Designing a minibinder against the RhuM protein

The target is the RhuM protein from Bacteroidales.

Target sequence: MKRGIIIIENKTVSVTGNEVWMTATEIAGLFHAGVPAVNAAIKAVRKSDVLNDYEVCRYMRLENGLHADVYALEIIIPIAFRLNTYCTHVFRRWWKTEKYGRKL

Starting binder: NVDETLEELVEDADIFLEIAEEDEELAILGLGGLAVAMADLAADNPDNPDIRRQERRLLREYREVRRRARENQ

Structure prediction before any mutation:
Amino acid sequence: MKRGIIIIENKTVSVTGNEVWMTATEIAGLFHAGVPAVNAAIKAVRKSDVLNDYEVCRYMRLENGLHADVYALEIIIPIAFRLNTYCTHVFRRWWKTEKYGRKL
Amino acid sequence: NVDETLEELVEDADIFLEIAEEDEELAILGLGGLAVAMADLAADNPDNPDIRRQERRLLREYREVRRRARENQ
């Protein structure tokens, strides 16, 4: 099964694959943030008692044969609210409009 | 601005609660992410009762949607 990856190019957001599972490096690329900032954000949001780590964090073999930690959309969303970049703004607007219909 | 972020989180949560009536899996995904974002905001603003109230509401709603989804499976 091909894991989903969110990509922002200019103002256009697209998702490859199906279920979103992204590495910290891929999330950093998505939001145009540094990997250390993304790793710190992941650590902060994982400390909450809201999510079950088993449901939103996996250790997965990637397409290149290497293994890495990957994170579900439920972790990526709060990172977009924690970081303040052009791309996090684009992501938050896209997520609302694309997932439930036509309302801005 | 904390007030603008709180308003955005509340509005987004209400949208996903409407979605829950038609697509529980999508609502659980969205509400879960928003609940974490709200908890994060509350941790950064511990003396703001409005944020705390909205955090408690969102957690209650998220858990209810999840509970209902498990009963239907």

All structures and binding effects described here are predicted by computation, and none has been measured.

Step 1. For predicted binding, L9M with D40E is strongly detrimental. In the starting design, L9 on helix 1 rests against target F81, and D40 on helix 2 forms a salt bridge with target R82. The variant has no reliably modelled placement on the target, so there are no new contacts to compare, and neither replacement can be singled out. The starting design remains the incumbent.

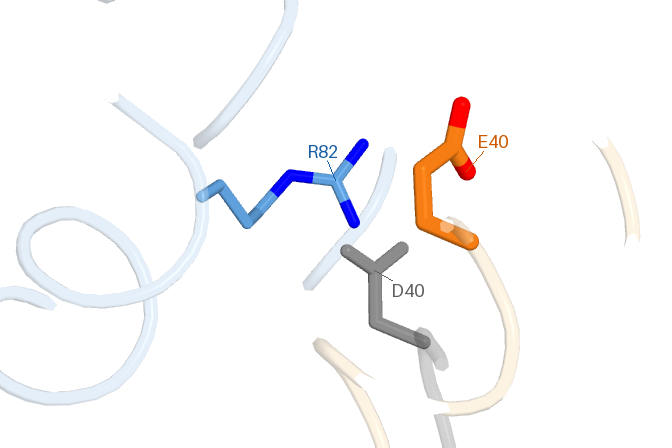
D40E and target R82, with the old side chain in gray, the new one in orange and target residues in blue. Dashes in these pictures mark polar contacts in a single prediction; the text counts only contacts that most of the models share.

Step 2. L34M — predicted call: worse. This helix 2 position lies against target F81 as either leucine or methionine, so the contacts do not explain the loss. Methionine is more flexible and may cost more to hold in place. L34 stays.

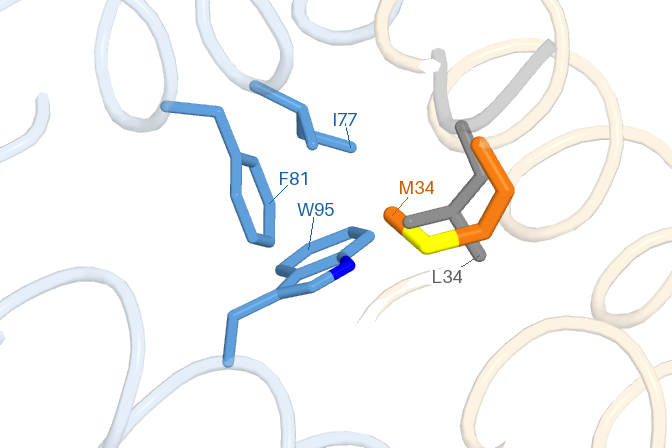
L34M with target I77, F81 and W95.

Step 3. What D12F with I19A does in the prediction is leave binding about as it was. On helix 1, F12 gives up the aspartate's salt bridge to target K96 but lies against target F81, R92, W95 and K96. Binder E11 takes over from binder E8 in pairing with K96, while position 19 only grazes target Y100 before and after. Added nonpolar contact may offset the lost charge pairing, though the replacements are not separated. Neither is kept.

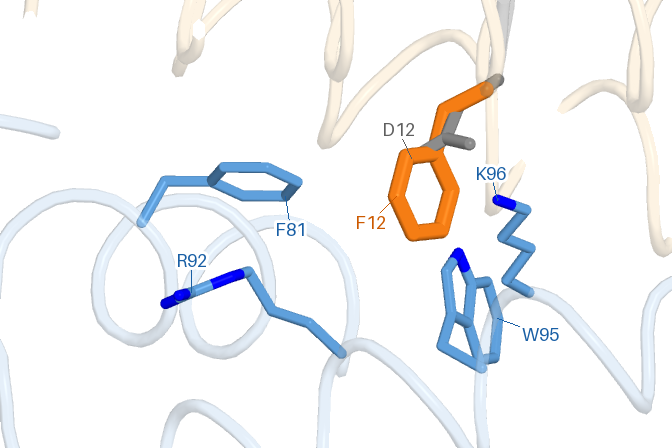
D12F with target F81, R92, W95 and K96.

Step 4. Summed up briefly, G33A is predicted to be far better. The glycine on helix 2 hardly reaches target E74, I77 and P78, whereas alanine settles against E74 and I77. Binder A35 also comes into contact with target V50. The added methyl group probably fills a small gap, and alanine favors a helix more than glycine does. This design becomes the incumbent.

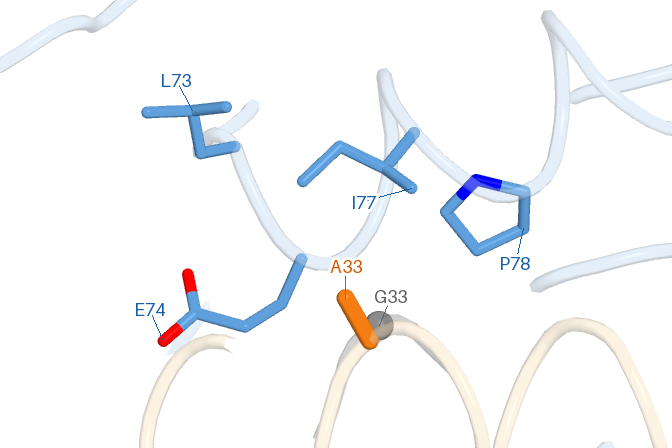
G33A with target L73, E74, I77 and P78.

Step 5. For binding to the target, Y62K is computed to be highly detrimental. Y62 on helix 3 covers V50, in a target loop. Lysine only brushes that valine, and binder A35 loses its contact there too. A broad aromatic ring likely shields this nonpolar spot better than a thin, charged chain can. Y62 is retained.

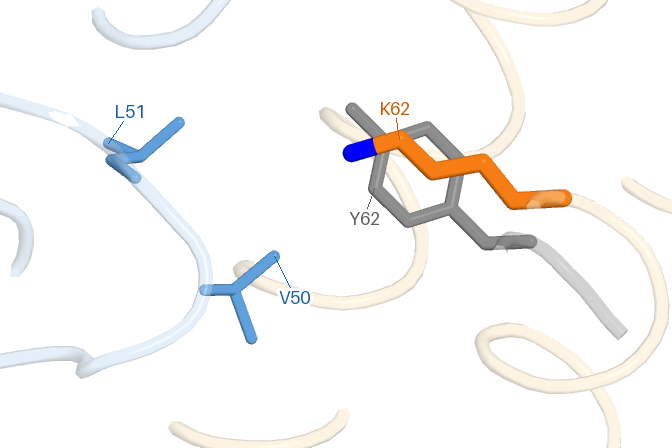
Y62K with target V50 and L51.

Step 6. L29M — predicted call: no real difference. In the incumbent, L29 on helix 2 leans on target E74. Methionine keeps that contact and extends to target L73 and Y100, yet the extra reach brings no clear benefit. L29 stays.

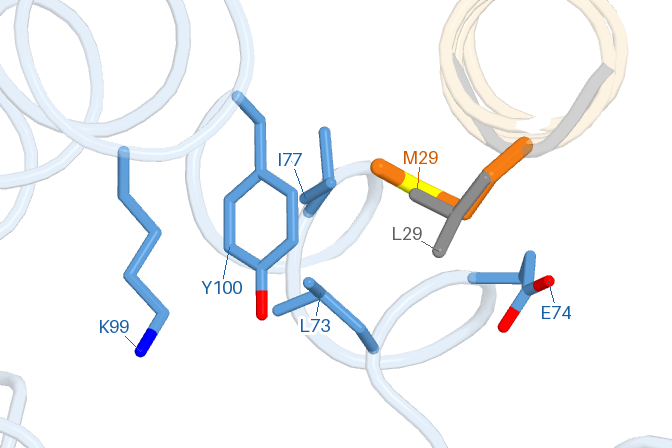
L29M with target L73, E74, I77, K99 and Y100.

Step 7. What A37V does in the model is sharply reduce binding. Both residues meet target P78 and F81 from helix 2. With valine, binder E8 and L9 come away from F81, and E8 loses its salt bridge to target R92. New contacts, a hydrogen bond from binder D12 to target Y100 and binder A33 against P78, do not compensate. The branched side chain seems too bulky here and may lever helix 1 out of position. A37 is kept.

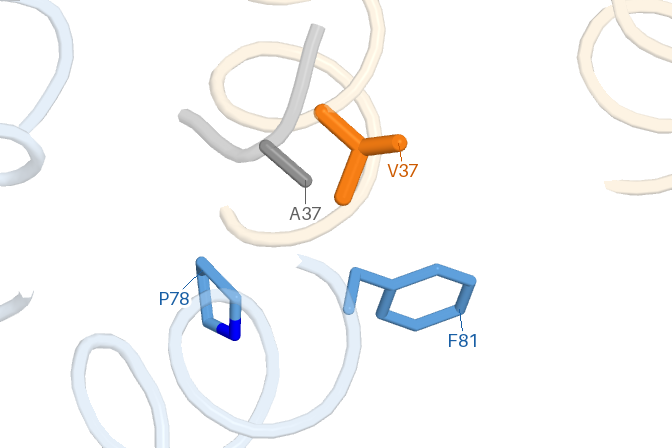
A37V with target P78 and F81.

Step 8. In a word, the prediction for L59V is worse. Valine on helix 3 still touches target V50, but the binder shifts. Binder L26 and L29 gain contact with target W95, and L29 with target I77, while binder E8 loses target F81 and its salt bridges to R92 and K96. Leucine's longer reach may help seat the binder against the V50 loop. The incumbent stands.

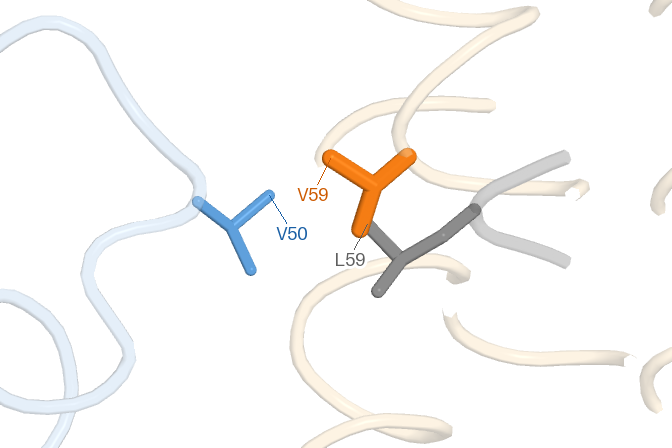
L59V with target V50.

Step 9. For predicted binding, F16W with L59S is detrimental. On helix 1, F16 lies against target W95, and tryptophan adds target K99 and Y100. On helix 3, serine loses the leucine's hold on target V50. Binder L26 and L29 again meet W95, and binder E8 loses the same partners as in step 8. That resemblance suggests a cost from shortening position 59, but the effect of W16 alone is unknown. Both replacements are dropped.

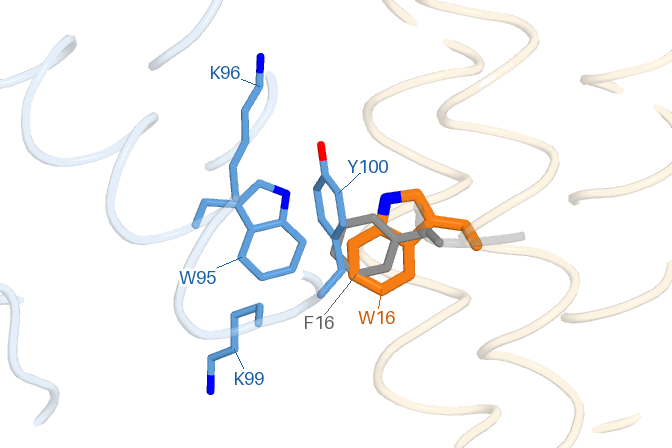
F16W with target W95, K96, K99 and Y100.

Step 10. D12E — predicted call: much worse. Glutamate touches target F81 and K96 but does not keep the aspartate's salt bridge to K96. Binder E8 also loses target F81, R92 and K96, although binder A33 gains target P78. The longer acid may leave an unpaired charge beside an aromatic surface, a penalty that the phenylalanine of step 3 would avoid. The incumbent is unchanged.

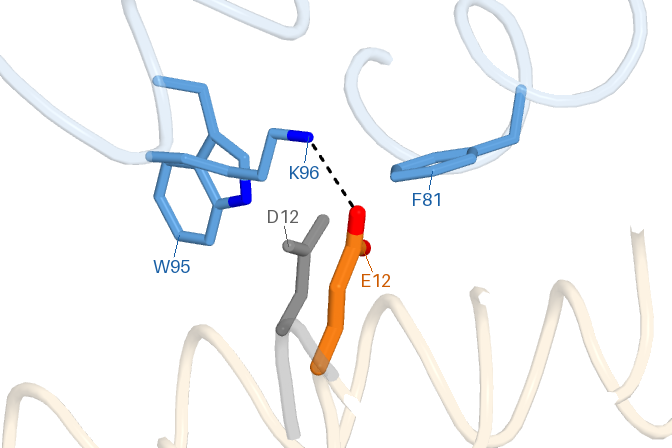
D12E with target F81, W95 and K96.

Step 11. What A39M does to predicted binding is greatly reduce it. A39 on helix 2 sits at the very limit of contact with target S48 and V50. With methionine, no dependable arrangement of the complex emerges. There may be too little room beside this part of the target for a long side chain, but no modelled contacts confirm that. A39 stays.

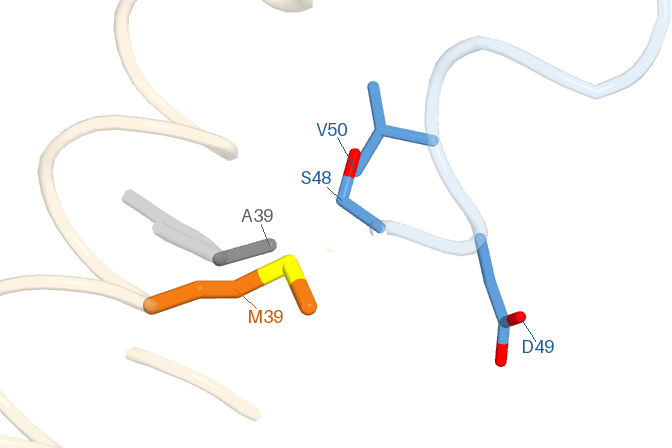
A39M with target S48, D49 and V50.

Step 12. Put in a word, D12L with D40L is predicted to be better. L12 exchanges the salt bridge to target K96 for nonpolar contact with target F81, W95 and K96. L40 exchanges the bridge to target R82 for contact with target A44 and V45. Binder E11 replaces E8 as the partner of K96, and binder A33 gains target P78, while binder L34 and A35 slip off F81 and V50 respectively. Burying these greasy patches plausibly outweighs the lost charge pairs, though neither leucine can be credited alone. Both enter the incumbent.

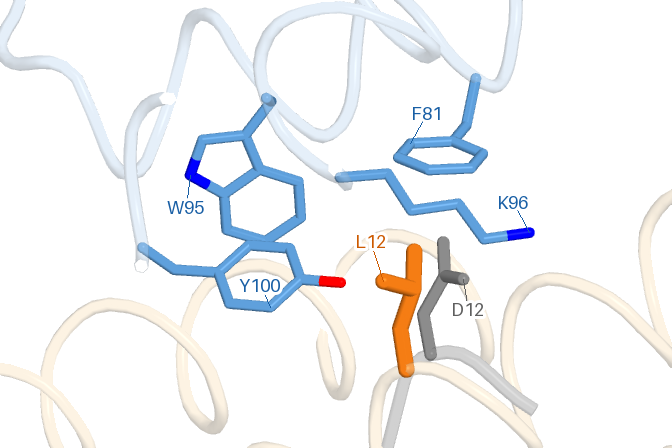
D12L with target F81, W95, K96 and Y100.

Step 13. For binding to the target, E11D with A35S is computed to be roughly neutral. The shorter D11 on helix 1 loses the salt bridge to target K96, and position 35 on helix 2 only skims target V50 as either alanine or serine. The bridge from E11 thus appears dispensable. Neither replacement is carried forward.

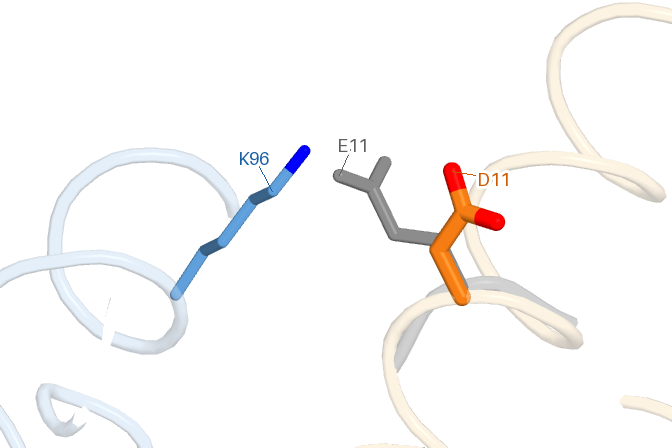
E11D with target K96.

Step 14. V36A — predicted call: better. On helix 2, alanine gives up target V45 but keeps target V50, L51 and P78. Binder L40 now reaches target R82, binder A33 trades P78 for target E74, and binder L12 loses target W95. The salt bridge to target K96 passes from binder E11 back to E8. A smaller side chain may let helix 2 sit more comfortably, in keeping with the cost of enlarging neighboring A37. A36 joins the incumbent.

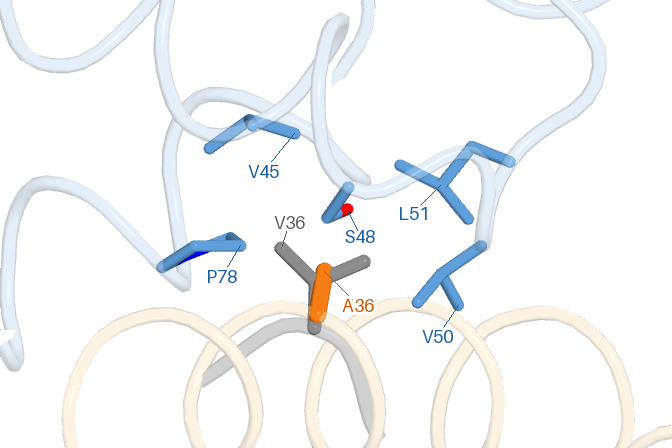
V36A with target V45, S48, V50, L51 and P78.

Step 15. What L9I with E61S does is leave predicted binding essentially unchanged. Isoleucine preserves the leucine's contact with target F81, and binder L34 regains that ring. Position 61 on helix 3 has no lasting contact with the target in either form. Both replacements appear tolerated, and neither is adopted.

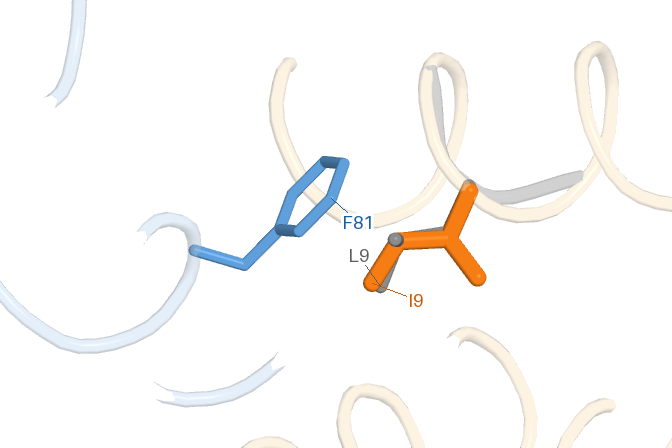
L9I with target F81.

Step 16. In a word, L29R is predicted to be neutral. Leucine lies against target L73 and E74. Arginine leaves L73, forms a salt bridge with E74 and touches target L104, while binder E22 pairs with target R102. As with methionine, new contacts bring no clear gain, suggesting that this position accommodates varied long side chains. L29 is kept.

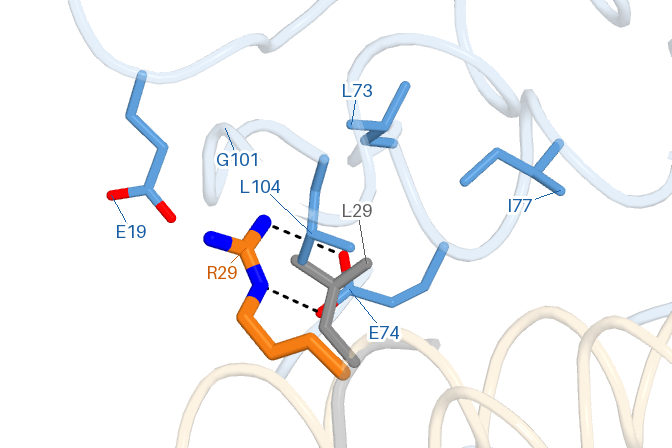
L29R with target E19, L73, E74, I77, G101 and L104.

The best design overall is the incumbent from step 14, carrying D12L, G33A, V36A and D40L. It is predicted to bind far better than the starting design, and its interface is modelled with confidence.

Final binder: NVDETLEELVELADIFLEIAEEDEELAILGLGALAAAMALLAADNPDNPDIRRQERRLLREYREVRRRARENQ

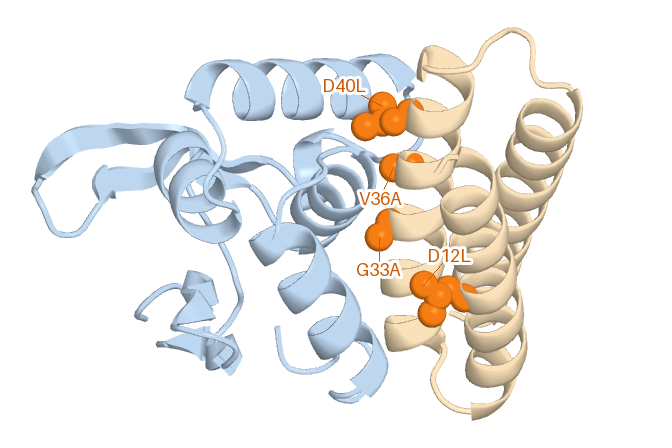
The final complex, with the target in pale blue, the binder in pale orange and side chains that differ from the start as orange spheres.

The predictions favor a binder that presents small side chains along helix 2 and surrounds them with larger nonpolar ones. Alanine suits binder positions 33, 36 and 37, which face target E74, I77, P78, F81 and the V50–L51 loop segment. Glycine appears too small at 33, valine too large at 36 and 37, and methionine unsuitable at 39.

Around that center, the favored design has leucine at binder positions 12 and 40, supported as a pair, against target F81 and K96 and against target A44, V45 and R82. Leucine or isoleucine at binder position 9 also meets F81, and leucine is preferred to methionine at 34. Target V50 is best covered by binder L59 and Y62. In the final model, binder F16 and L34 cover target W95, and binder I15, F16, I19 and L26 gather around target Y100.

Salt bridges complete the modelled interface, joining binder E8, D23, D44 and R66 to target K96, R102, R82 and E55 respectively, though none is tested by a direct replacement. The predictions weigh against glutamate at binder position 12, shorter side chains at 59 and lysine at 62, and they show little reward for simply adding contacts at 29.